User: A lone glycine sits in a strand at this binding site, among leucines, valines and arginines. The target is a plasmid stabilization protein from Micrococcales, and the binder is an antibody Fv.

Target: MKRYRVGLLPSAARALRKLPPDGKRRVQAMLELLAEAPRPPAARKLTGRPEWRVRSGDYRVVYAIEDDRLLVVVVTLGRRDIVYR

Starting Fv: VH: EVQLVQSGAEVKKPGASVKVSCKASGYTFRYYSIHWVRQAPGQGLEWIGGIDLDDGETKYRQKFQGRVTMTADTSTSTVYMELSSLRSEDTAVYYCARMFFFDLWTGPTEGLDVWGQGTLVTVSS VL: DVQVTQSPSSLSASVGDRVTITCRSSQSLLSSSGYNLLSWYLHKPGKAPQLLIYEASNRASGVPDRFSGSGSGTDFTLTISSLQPEDFATYYCMQSYDSSLTFGQGTKVEIK

How should I read the comparisons?

Expert: The structures and the effects on binding are a model's predictions, presumably reasonable but never measured. HC and LC mark the binder's heavy and light chains, and numbering runs sequentially along each chain. Each variant is compared with the parent sequence, meaning the best design so far.

User: HC Y31 hydrogen-bonds to target E51 and rests against target A64 and V75, HC Y32 hydrogen-bonds to target R69, and HC W105 meets target L16. Are HC Y31G, Y32L and W105F together deleterious?

Expert: Yes, they are predicted to be deleterious. The model cannot place this variant reliably. Losing both tyrosine hydrogen bonds may contribute, but no single swap can be blamed.

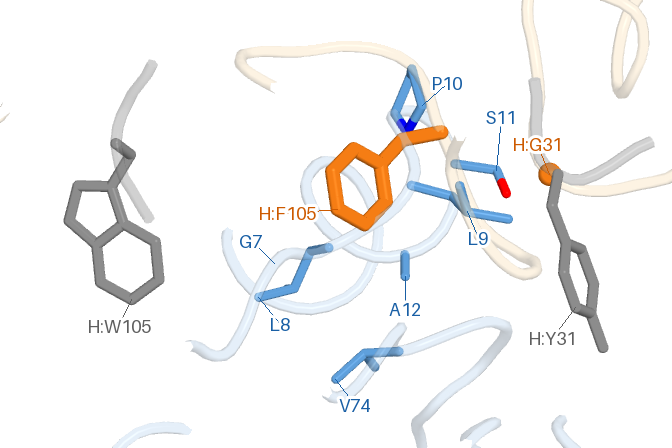
HC W105F and Y31G, overlaid on the parent's pose near target G7 to A12, with old side chains gray, new ones orange and target residues blue. Only one of the repeated predictions is pictured each time, with dashes for its possible hydrogen bonds; some don't hold up in repeat predictions, and the text doesn't count them.

User: LC Y54, in the framework, grazes target R5. Is the LC Y54D variant's binding stronger or weaker?

Expert: Neither; it is computed to be about equal. The aspartate finds no steady partner, so its charge apparently goes unused. Elsewhere, HC W105 leaves target L16, and HC R98 no longer sits close to the like-charged target R69.

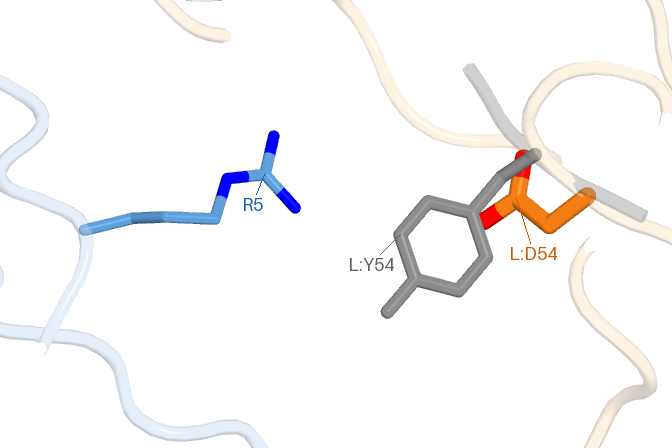
LC Y54D beside target R5.

User: With HC Y31K alone, replacing the CDR-H1 ring that meets target E51, A64 and V75, does the binder hold on more firmly?

Expert: No, less firmly in the prediction, and its placement becomes uncertain. Lysine could in principle pair with target E51, but a flexible charged chain probably covers the neighboring nonpolar surface poorly.

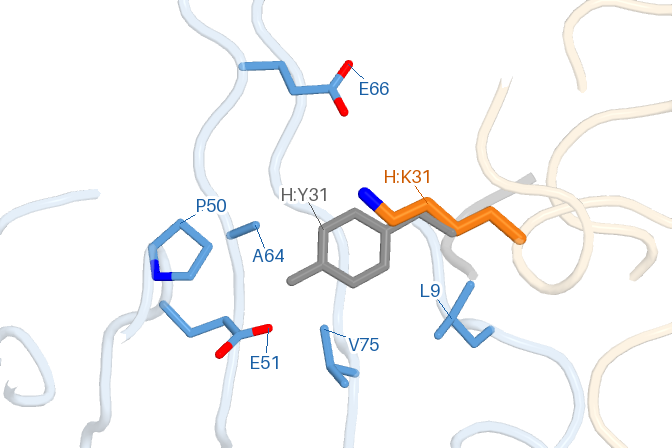
HC Y31K near target E51, A64 and V75.

User: HC E110, in CDR-H3, forms salt bridges with target R5 and R69. Does HC E110T weaken or strengthen the grip?

Expert: It strengthens the predicted grip, and this variant becomes the parent sequence. Threonine lies against target R69. Both salt bridges go, as do the contacts of HC W105 with target L16 and HC T106 with target L8, so the contacts don't readily explain the gain. Perhaps a small neutral residue costs less to withdraw from water here.

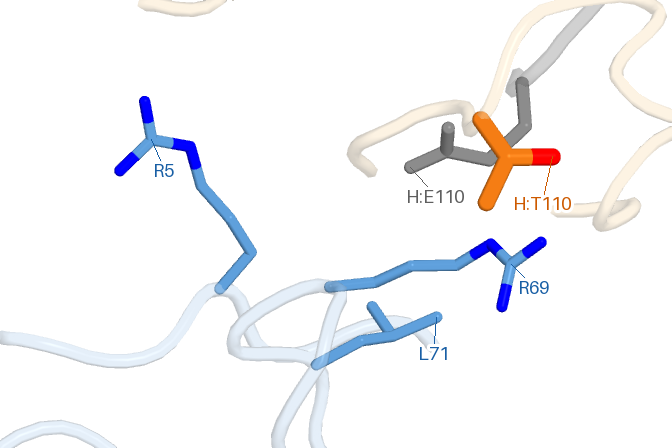
HC E110T with target R5, R69 and L71.

User: HC Y32 now hydrogen-bonds to target E66. HC D54 hydrogen-bonds to target S11 and touches target L9 and P10, while HC D103 meets target A13 and pairs with target R17. Is combining HC Y32H, D54V and D103Q harmful?

Expert: Yes, predicted binding is far worse, with no dependable arrangement of the complex. Valine's side chain cannot hydrogen-bond and glutamine cannot form a salt bridge, so several polar losses may add up.

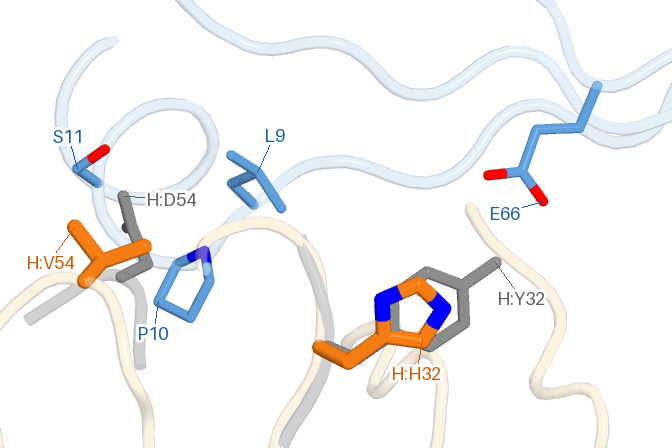
HC D54V and Y32H, overlaid on the parent's pose, with target L9, P10, S11 and E66.

User: HC F102, in CDR-H3, only brushes target L8. Which word fits binding with HC F102L, stronger or weaker?

Expert: Weaker, by prediction. Leucine skims target G7 and L8, and HC Y32 loses its hydrogen bond to target E66. In this parent, the smaller side chain may let the loops settle less favorably.

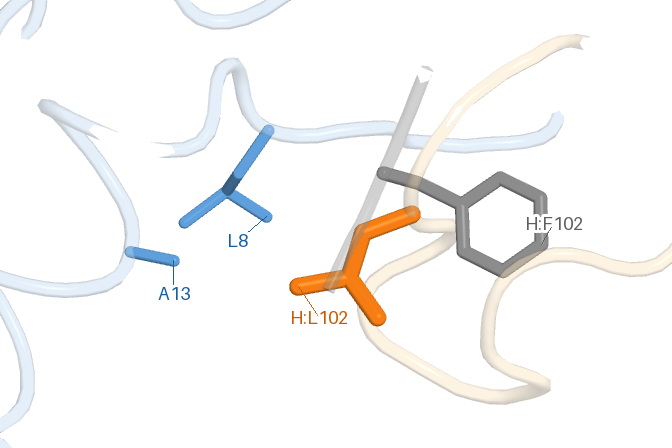
HC F102L near target L8 and A13.

User: HC D54 hydrogen-bonds to both backbone and side chain of target S11. LC Y35 leans on target R5, which LC N58 just reaches. Would HC D54I with LC Y35W and N58Q hold more firmly?

Expert: No, far less firmly, the model predicts, and it finds no convincing placement. Aspartate suits the start of a helix, where target S11 sits, so its loss is a plausible cause, though the LC swaps may matter too.

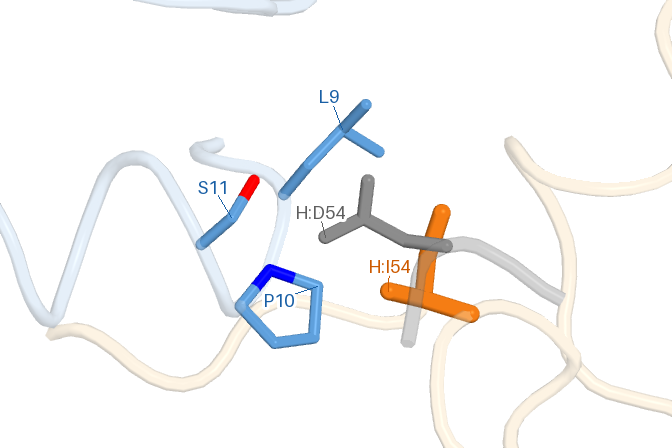
HC D54I with target L9, P10 and S11.

User: LC Y54 now makes glancing contact with target R69. Does LC Y54F loosen or tighten the grip?

Expert: Neither; the modelled grip is essentially unchanged. Phenylalanine settles against target R5. Since aspartate is also tolerated, this framework position seems to contribute little, and the parent keeps its tyrosine.

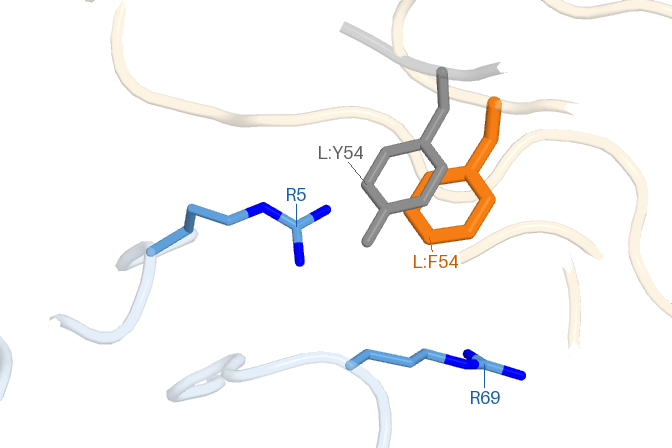
LC Y54F with target R5 and R69.

User: HC D55, in CDR-H2, forms a salt bridge with target R14. Is HC D55K deleterious?

Expert: No, it is predicted to be neutral. Lysine lies along target R14 despite their like charges, and HC D52 loses contact with target P10. Water may screen these charges enough that the original pairing is worth little.

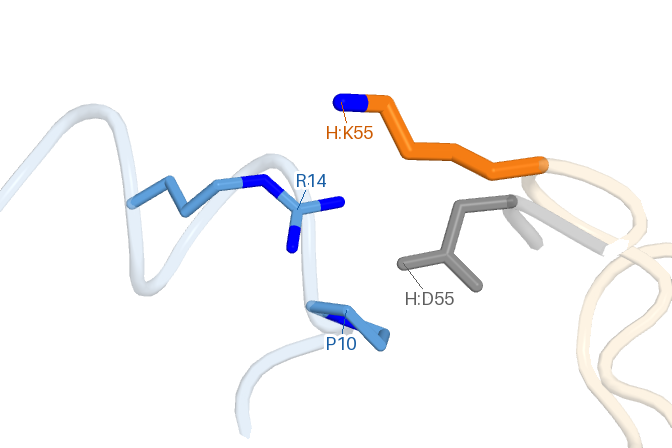
HC D55K near target P10 and R14.

User: HC Y31 currently covers target A64, V73 and V75 while hydrogen-bonding to target E51. Is binding stronger or weaker with HC Y31V?

Expert: Much weaker in the prediction, with the complex too uncertain to read contacts from. Valine is nonpolar but short and lacks a hydroxyl. Alongside the lysine result, this suggests the position needs tyrosine's combination of reach, flat surface and hydrogen bonding.

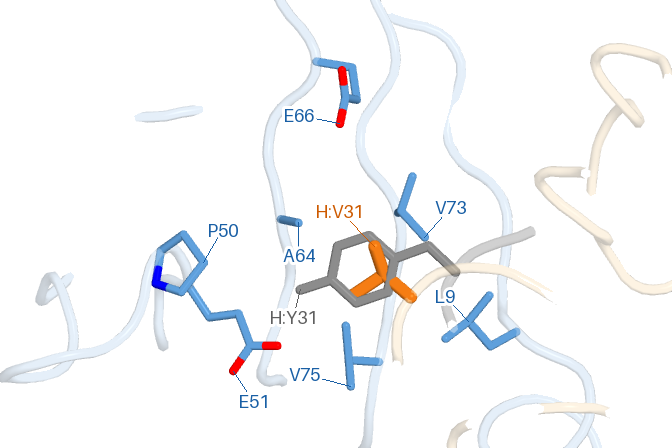
HC Y31V among target E51, A64, V73 and V75.

User: HC D52, in CDR-H2, sits against target P10. Does HC D52L give a firmer hold?

Expert: No, the computed hold is about as firm as before. Leucine touches the same proline, so charge seems unimportant there. HC F100 gains contact with target E66, while HC Y32 loses its bond to that glutamate and HC Y31 leaves target V73.

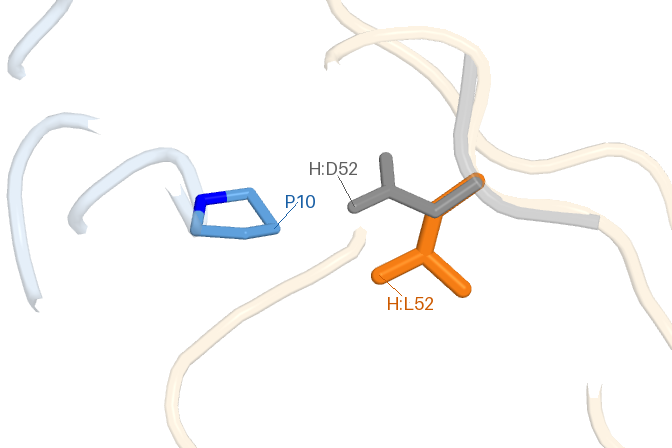
HC D52L beside target P10.

User: Does HC F102Y, adding a hydroxyl to the ring that brushes target L8, weaken or strengthen the grip?

Expert: Neither, according to the model. Tyrosine lightly touches target L8, L9, P10 and A13. It probably preserves the ring's bulk without finding a hydrogen-bond partner, and the parent sequence stays as it is.

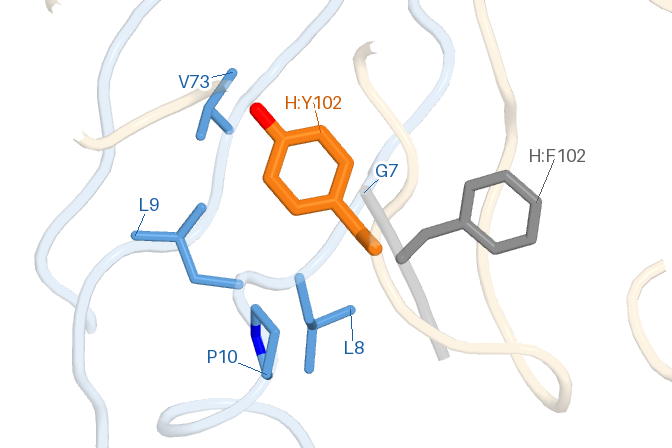
HC F102Y near target G7 to P10 and V73.

User: HC R30, in CDR-H1, makes only faint contact with target L9 and V75. Does HC R30N harm binding?

Expert: Yes, predicted binding suffers greatly, and the binder has no reliable position on the target. Such faint contacts don't explain so large a loss. An effect on loop shape or charge is possible.

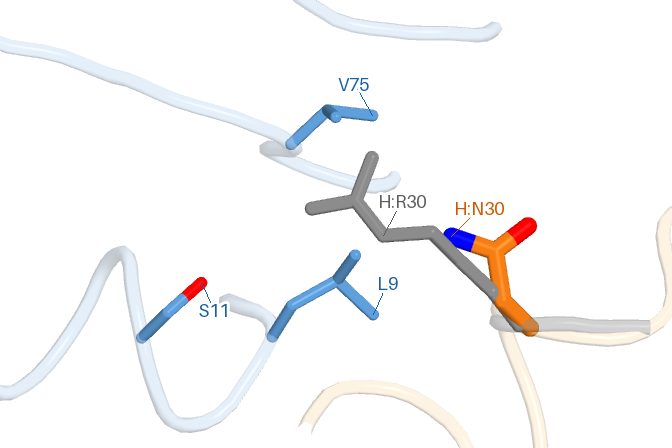
HC R30N with target L9, S11 and V75.

User: LC Y35, in CDR-L1, lies against target R5. Stronger or weaker with LC Y35I?

Expert: Weaker, as modelled. Isoleucine makes no lasting target contact. HC D103 also loses target A13 and its salt bridge with target R17, although HC Y31 gains target L9. Tyrosine's long, flat side chain likely reaches the arginine where isoleucine cannot.

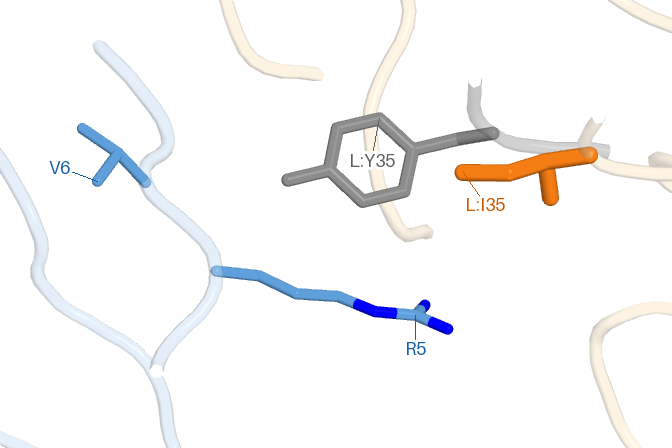
LC Y35I near target R5 and V6.

User: HC R30 grazes target L9 and V75, HC T110 meets target R69, and LC Y35 meets target R5. Would HC R30T and T110E with LC Y35W hold more firmly?

Expert: No, the expected hold is far weaker, and no trustworthy pose emerges. This variant reverses the favorable threonine swap and removes an arginine that appears sensitive to replacement. Both could contribute, and the tryptophan's own effect is unknown.

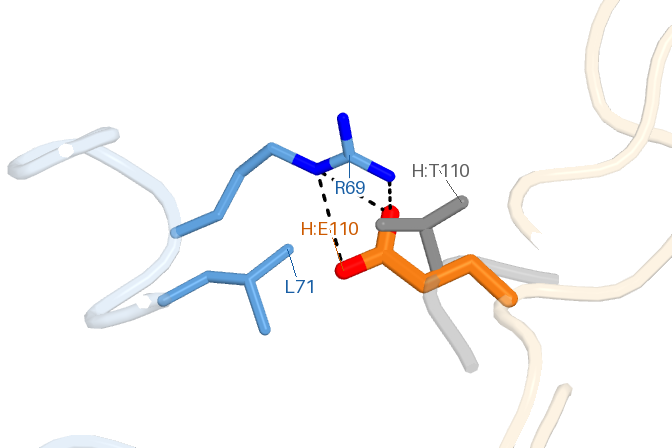
HC T110E with target R69 and L71.

User: HC P108, in CDR-H3, nestles against target R5, V6 and G7. Does HC P108D weaken or strengthen the grip?

Expert: It weakens the predicted grip sharply, leaving the binder's placement unresolved. Proline probably both stiffens the loop and fits closely against this strand, whereas aspartate adds flexibility and a charge that is costly to bury.

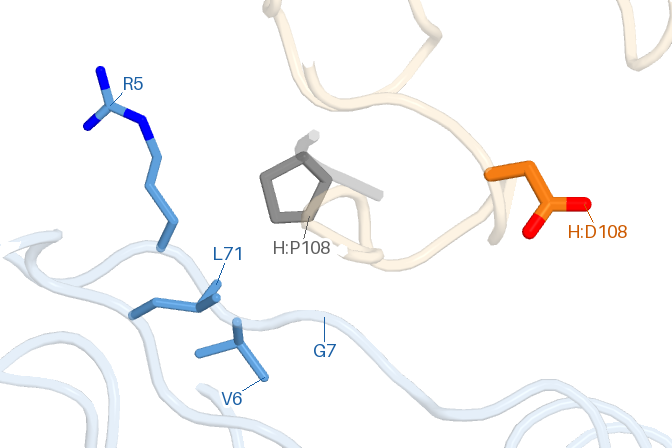
HC P108D, overlaid on the parent's pose, with target R5, V6, G7 and L71.

User: HC F100, also in CDR-H3, rests on target G7, L71 and V73. Is HC F100Y deleterious?

Expert: No, it is predicted to be highly advantageous, and it joins the parent sequence. The ring stays on target L71 and V73 and now touches and hydrogen-bonds to target E66. HC F102 gains packing against target L8, L9 and V73, while HC Y31 loses target V73 and HC F101 loses target P10. The hydroxyl likely anchors the ring at the polar edge of this hydrophobic patch, helping seat the loop.

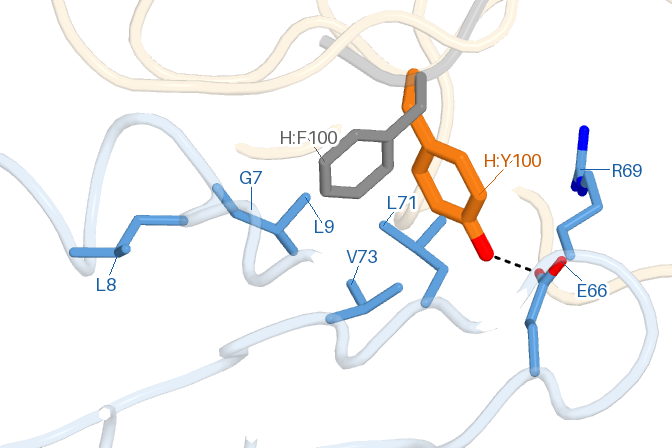
HC F100Y among target G7, E66, L71 and V73.

User: HC F102 now covers target G7, L8, L9, L71 and V73. HC L104 and LC S100, in CDR-H3 and CDR-L3, have no steady target partners. Is binding stronger or weaker with HC F102L and L104D plus LC S100P?

Expert: Stronger in the prediction, and all three swaps are carried forward. HC L102 keeps those contacts except target V73, HC D104 forms a salt bridge with target R17, and LC P100 has no steady target contact. HC D103 now meets target G7 and hydrogen-bonds to the backbone of target L8. HC F101 regains target P10, while LC E55 loses packing against target R5 but keeps their salt bridge.

The new polar contacts may explain the gain, but no swap is isolated. HC F102L alone is unfavorable in an earlier parent, so here it may either fit differently or be outweighed.

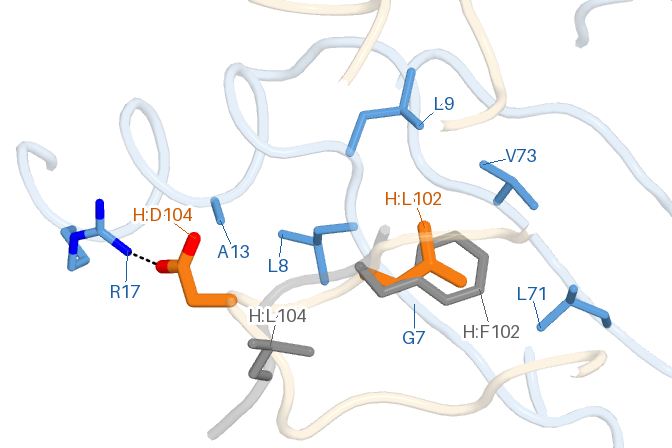
HC F102L and L104D with target G7, L8, L9, R17 and L71.

User: Which design comes out best overall?

Expert: The one carrying HC F100Y, F102L, L104D and E110T with LC S100P. It is predicted to bind far better than the starting Fv, and its interface is modelled with confidence.

Its sequence: VH: EVQLVQSGAEVKKPGASVKVSCKASGYTFRYYSIHWVRQAPGQGLEWIGGIDLDDGETKYRQKFQGRVTMTADTSTSTVYMELSSLRSEDTAVYYCARMYFLDDWTGPTTGLDVWGQGTLVTVSS VL: DVQVTQSPSSLSASVGDRVTITCRSSQSLLSSSGYNLLSWYLHKPGKAPQLLIYEASNRASGVPDRFSGSGSGTDFTLTISSLQPEDFATYYCMQSYDSPLTFGQGTKVEIK

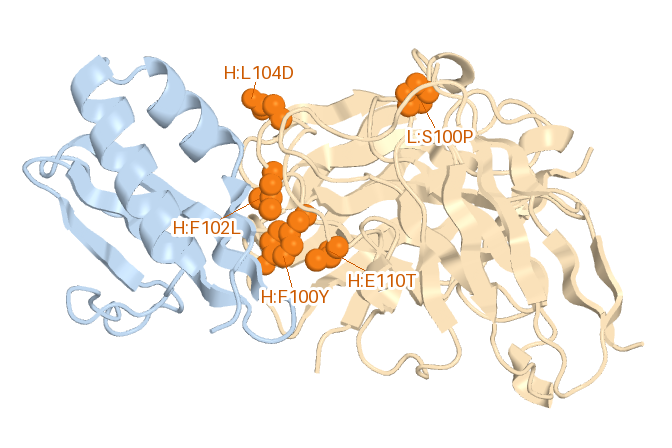
The whole final complex, with the target pale blue, the binder pale orange and side chains that differ from the start as orange spheres.

User: What does this target want from a binder?

Expert: The predictions favor tyrosines that cover nonpolar strand surface while hydrogen-bonding to a neighboring glutamate: HC Y100 on target L71 and V73 beside target E66, and HC Y31 on target A64 and V75 beside target E51. Along target R5 to L9, they favor LC Y35, HC P108 and a hydrophobic side chain at HC 102, whose best size may depend on its neighbors. They also favor keeping HC R30, for unclear reasons. Aspartates at HC 54, by target S11, and HC 104, by target R17, look useful, though that evidence comes only from combined swaps.

The target's arginines do not each call for an acid. Threonine beats glutamate at HC 110, aspartate adds nothing at LC 54, and HC 55 tolerates charge reversal. The predictions argue against putting aspartate in place of HC P108, or trading the rings at HC 31 and LC 35 for short or flexible side chains.